Q: A phenylalanine sits on a strand of this FeS cluster biogenesis domain-containing protein, at a site rich in leucines and acidic residues.

The target is: MKCKITRNAAKVLKRELDKEENKDKKLRVLVTHAHGDHAHYGLDLDTPKENDVIVTTDKEIDVILEAGQPFLDGVKIDYLYFPEEGFVITNPSQGNHGDH

The starting nanobody, numbered sequentially, is: QVQLVESGGGSVQAGGSLRLSCAASGSISSFKSLAWFRQAPGKGREGVAVIGKGTFYGDAVKGRFTISQDNAKNTLYLQMNSLKPEDTAMYYCAANRLPGPSLDIDDYPGYLYWGQGTQVTVSS

Co-folded model of the target and the binder:
């Protein structure tokens, strides 16, 4: 499974993951809702579970993905400051371009 | 596993006040975003207030409602003043461990932890 984190997202995530309260946690990407060929995604800080795959990104951030969930393979995590500040999660490999 | 439980709802006359509480079973300080949403009958769920990096309010409640948290009591609050019949709805607290969620329920990242709601009814 593949996962990508942009430079902007990595800065925000590293700040949160470096906190003492999160020292044993990793980033989790999850599917909150799926309809047809589109998915909505969640981000959480969590510990790995039995059916999880851990992917190390090129930003040196480990990501927890549920094994066997095709909407999670190829997810891209970005952080935008404009027009509204927040994370944006897309999956270009599944035809999901993100909701605009 | 975190549970969120709302309380403080009820019936009130227009112009009245209520304070909603949301109790967390875990440490509320571990959340980077905390919010109140509401849903009126036959309508979608809409954002009321968010406390996180900053504090934000929906236009319909700005100046009348105040969101706050008390980490020692593990509780999120919504002080609702100058209530109007249009404020009648089921009120939900919501939380996320990461910064950045907005008032729009459809914006991502969405809130992952939700309470079951408390009813507020404002009579004219």

How do they meet?

A: That phenylalanine, target F87, joins L13, E16, L43 and L45 around L98 of the binder's CDR3. Binder R97 and Y113 engage target D44, while K53 in CDR2 forms a salt bridge with target E85. These complexes are modeled, and every outcome is a prediction drawn from them rather than a measurement.

Q: With that as our template, does K32N plus L98Y improve binding?

A: No, a predicted regression. Binder K32, in CDR1, lies against target E16, and L98 occupies the hydrophobic patch around F87. The variant cannot be placed reliably, and neither substitution can be blamed alone.

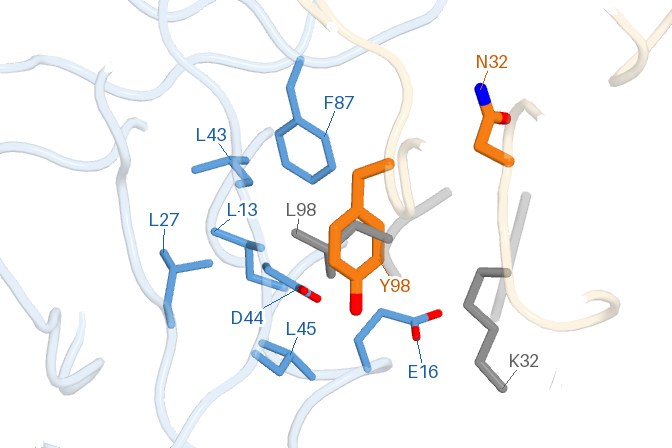
L98Y, made with K32N, near target L13, E16 and F87, with old side chains gray, new ones orange and target residues blue. Dashes in these pictures mark polar contacts in a single prediction; the text goes by what most predictions agree on, which may be fewer bonds.

Q: Would L98H with G100R make a stronger or weaker binder?

A: Weaker, by prediction. In the template, G100 only grazes target E85 and G86. Polar histidine may suit the patch poorly, or arginine may be hard to accommodate, but no dependable pose emerges to tell.

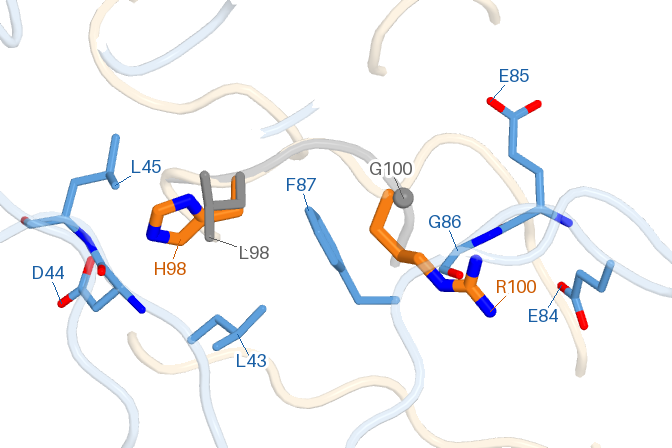
L98H and G100R, overlaid on the earlier pose, near target L43, E85 and F87.

Q: Give me a call on S30G: keep, cut, or indifferent?

A: Indifferent; computed binding is flat, so the template stands. This CDR1 serine only brushes target E21, and glycine makes no lasting contact, so there seems little to lose.

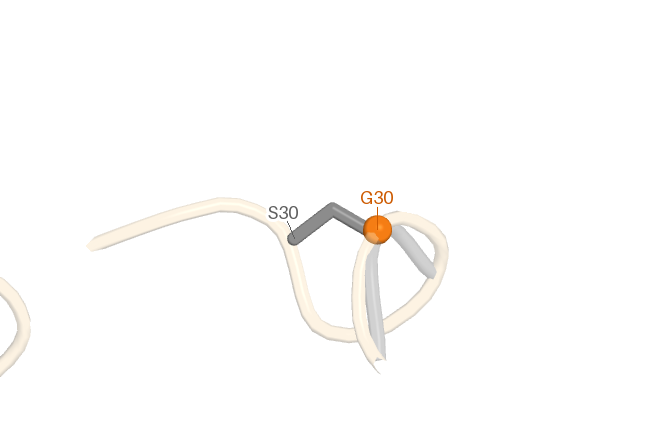
S30G, with the old binder overlaid on the new pose and no target residue close enough to draw.

Q: Is L98F with G100L an improvement?

A: Yes, a predicted improvement, and the new template. Binder F98 keeps leucine's partners and adds target L27 and D44, while L100 only skims E85, G86 and F87. Nearby, binder P101 now rests on target G86, and the S102 backbone hydrogen-bonds to target E84. The ring plausibly fills the patch better, though the substitutions share the credit.

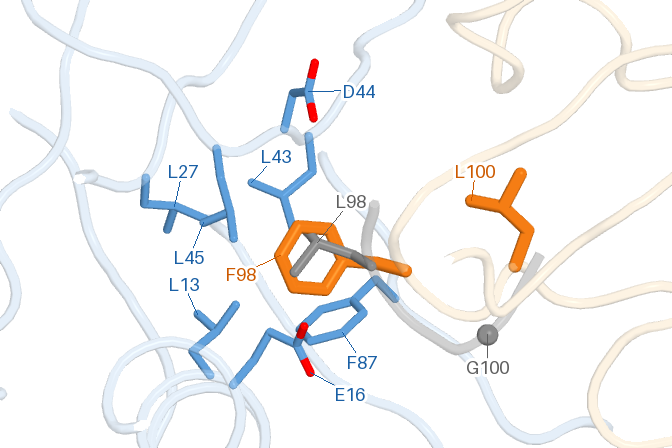
L98F and G100L, with target L13, L27, L43, L45 and F87.

Q: Stronger or weaker with Y113F?

A: Weaker, the prediction says. Binder Y113 lies against target D44 and hydrogen-bonds to it. Phenylalanine lacks the hydroxyl, which suggests that bond matters, although the variant's pose is uncertain.

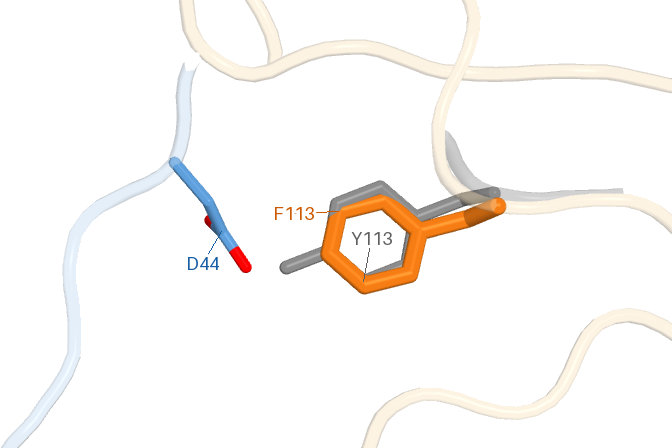
Y113F beside target D44.

Q: Keep, cut, or indifferent on L112I?

A: Indifferent; modeled binding holds level, and leucine stays. This CDR3 residue touches target L30, G42, L43 and D44. Isoleucine, equally large and hydrophobic, retains all but L43.

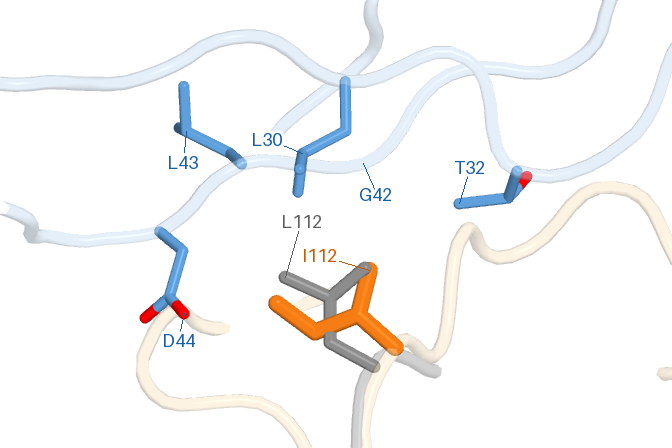
L112I near target L30, G42, L43 and D44.

Q: Does L100Y improve binding?

A: No, it is predicted to regress. Where leucine skims the surface, tyrosine meets target F87 and I89 and hydrogen-bonds to the L43 backbone. Those contacts look favorable and don't explain the loss.

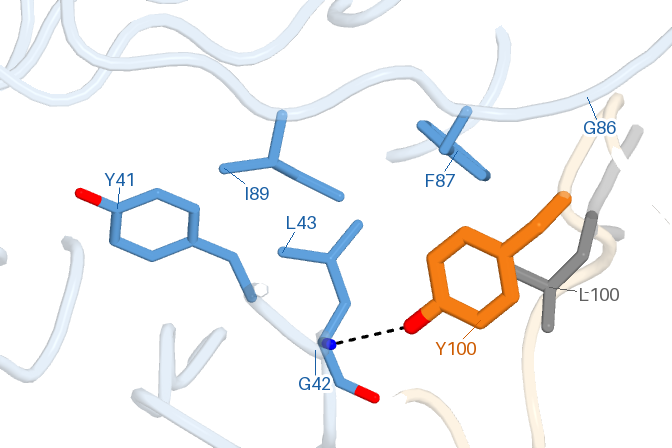
L100Y near target L43, F87 and I89.

Q: Would you call F98V stronger or weaker?

A: Far weaker in the prediction, with no trustworthy pose. Valine is probably too short to span the target patch from L13 and L27 to F87 as the ring does.

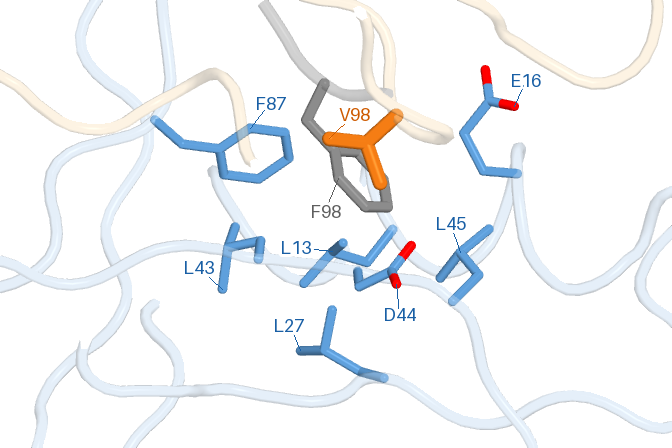
F98V among target L13, L27, L43, L45 and F87.

Q: What is your call on G110F?

A: Cut; expected binding worsens sharply. This CDR3 glycine hardly reaches target Y41, and the variant finds no clear placement. The ring may lack room, or the loop may need glycine's flexibility.

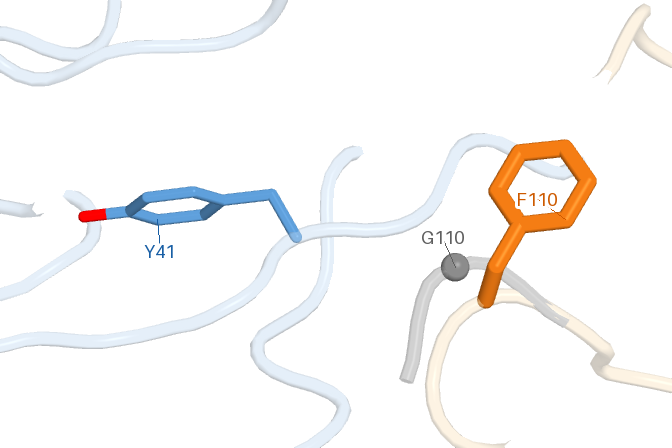
G110F beside target Y41.

Q: Does the R97N, P99L design represent an improvement?

A: No, a large predicted regression. Binder R97 forms a salt bridge with target D44 and leans on L45, while P99 lies against target F87, their backbones hydrogen-bonded. Losing either the charge or proline's rigidity could hurt, but the variant has no reliable pose.

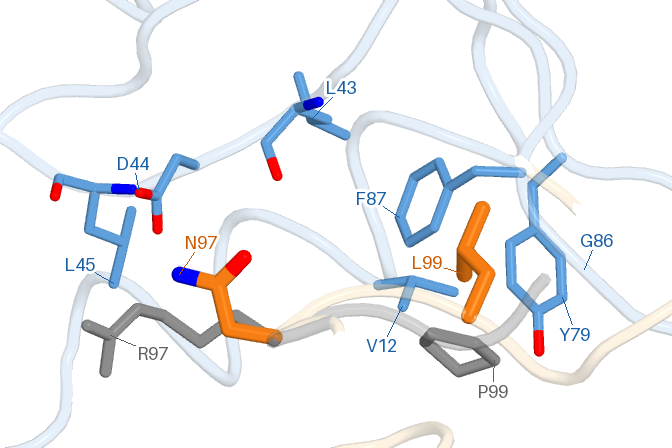
R97N and P99L, overlaid on the earlier pose, near target D44, L45 and F87.

Q: Stronger or weaker with D104H and L112F?

A: Much weaker, as computed, and the pose is unresolved. Binder D104 has no stable target partner, whereas L112 sits against the target's strands at L30 and G42. Crowding there is plausible, though D104H could also disturb CDR3.

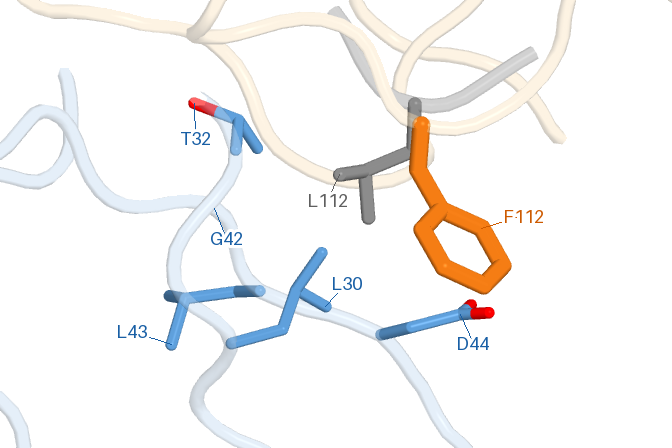
L112F near target L30, G42, L43 and D44.

Q: Would you keep or cut L112V?

A: Keep; predicted binding improves greatly, making this the template. Valine touches target L30, G42 and D44, just as isoleucine does, so contacts alone don't explain the gain. Its smaller size may let the loop settle more comfortably.

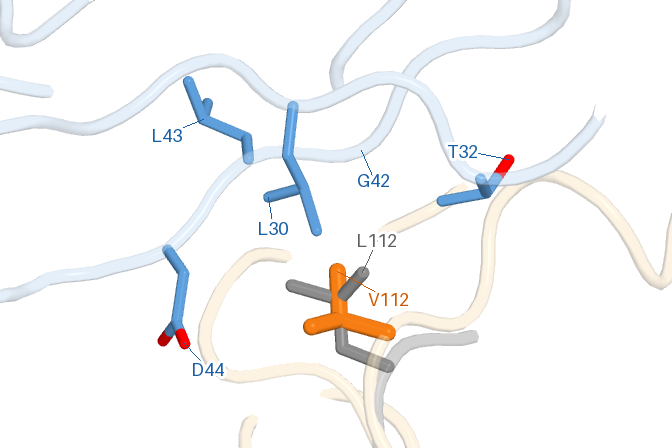
L112V near target L30, G42, L43 and D44.

Q: On this template, is F98V an improvement?

A: No, again a large predicted regression. Valine keeps target L43, L45 and F87 but loses L13, E16, L27 and D44. Binder P99 also loses its backbone hydrogen bond to F87, suggesting that the ring helps position its neighbor.

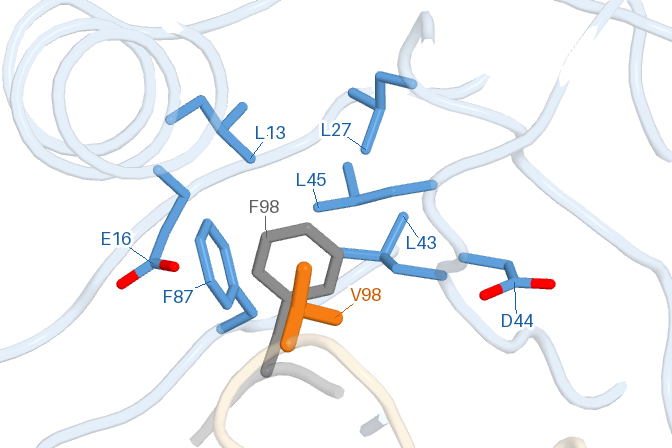
F98V with target L13, E16, L27 and F87.

Q: Would P109K bind more strongly or more weakly?

A: More strongly, by prediction, and it becomes the template. Lysine preserves this CDR3 position's backbone hydrogen bond to target T32 and its packing against H40. It also reaches H33 and hydrogen-bonds to H40, so a long side chain with a polar tip seems to suit these histidines.

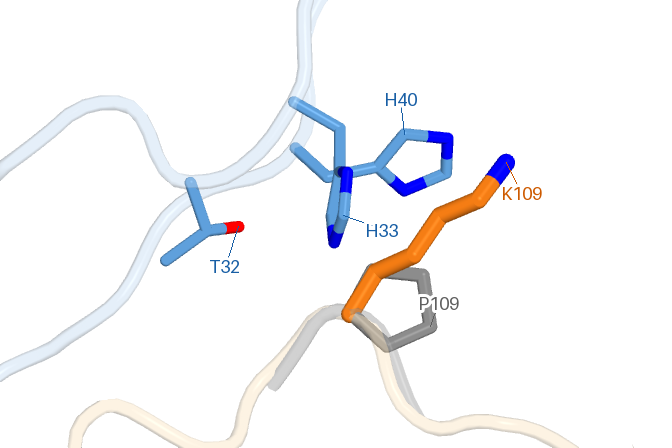
P109K near target T32, H33 and H40.

Q: Keep, cut, or indifferent on Y108K?

A: Cut; modeled binding falls steeply. Binder Y108 rests against target H33, while lysine finds no lasting partner. A new backbone hydrogen bond from binder L103 to target E84 apparently cannot make up for the ring.

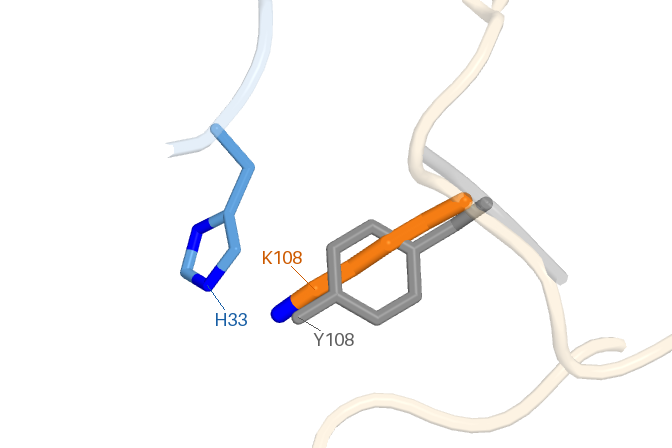
Y108K beside target H33.

Q: Does K53G with Y108N improve on the template?

A: No, a computed regression. The binder loses K53's salt bridge to target E85, Y108's contact with H33 and P101's contact with E84. Either substitution could be responsible.

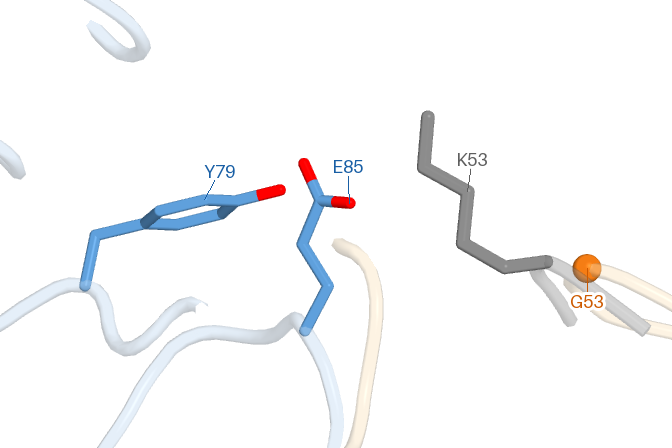
K53G near target Y79 and E85.

Q: Is P101A stronger or weaker?

A: Stronger in the prediction, so it is carried forward. Proline touches target E84, G86, F87 and V88. Alanine packs only against G86 but gains a backbone hydrogen bond with the F87 backbone, plausibly through the amide hydrogen that proline lacks. Binder L100 now settles against F87 too.

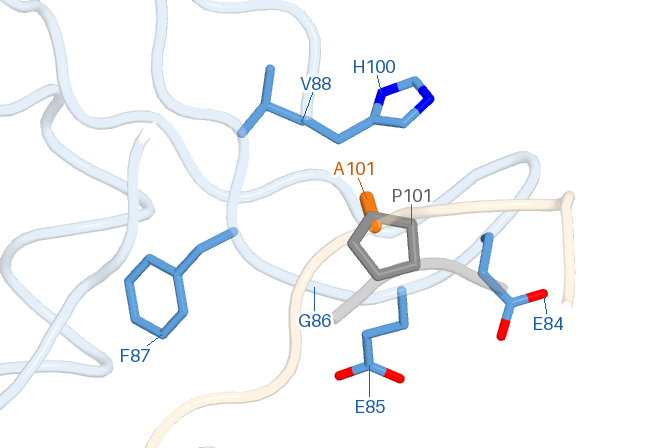
P101A near target E84, G86, F87 and V88.

Q: And your call on K32A?

A: Indifferent; predicted binding is flat, so lysine stays. Alanine removes a positive charge near target K19 and makes no persistent contact, suggesting that the repulsion costs little.

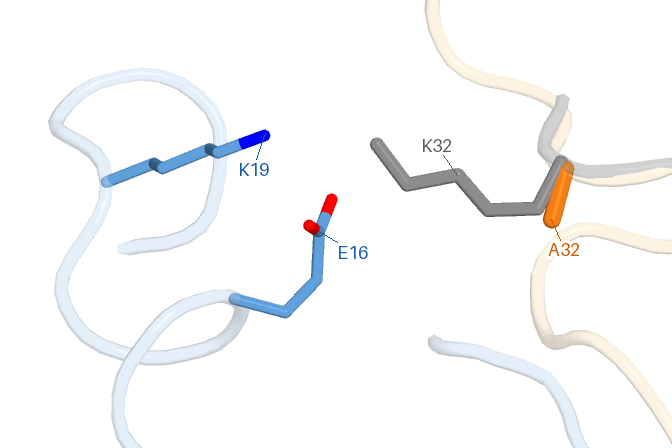
K32A near target E16 and K19.

Q: Which design is best overall?

A: The one carrying L98F, G100L, P101A, P109K and L112V. It is predicted to bind far better than the start, with a confidently modeled interface.

Its sequence is: QVQLVESGGGSVQAGGSLRLSCAASGSISSFKSLAWFRQAPGKGREGVAVIGKGTFYGDAVKGRFTISQDNAKNTLYLQMNSLKPEDTAMYYCAANRFPLASLDIDDYKGYVYWGQGTQVTVSS

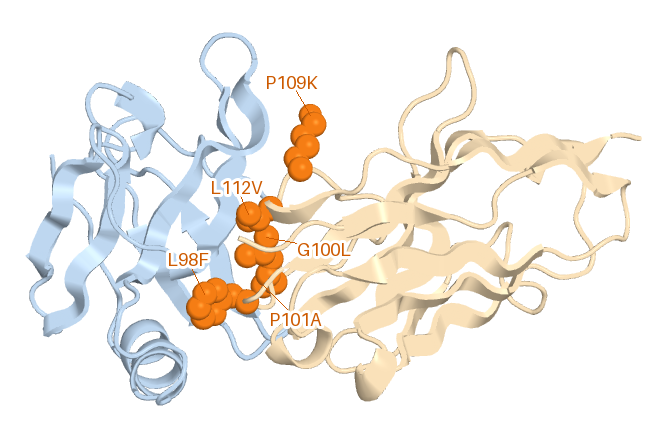
The final complex, with the target pale blue, the binder pale orange and side chains that differ from the start as orange spheres.

Q: What does this target want from a binder?

A: The predictions favor an interface carried by CDR3. They prefer phenylalanine at binder position 98 for the patch around target F87, followed by P99, L100 and A101, which lie along that strand and offer backbone hydrogen bonds. They favor a small hydrophobic valine at 112, and Y108 and K109 toward the target's histidines. They also support keeping partners for the target's acids: Y113's hydroxyl for D44 and, less certainly, positive R97 for D44 and K53 for E85.

They disfavor valine at 98, lysine at 108 and the aromatic rings tried at 100 and 110. Tyrosine or histidine at 98 and phenylalanine at 112 also look risky, though each appears only alongside another substitution.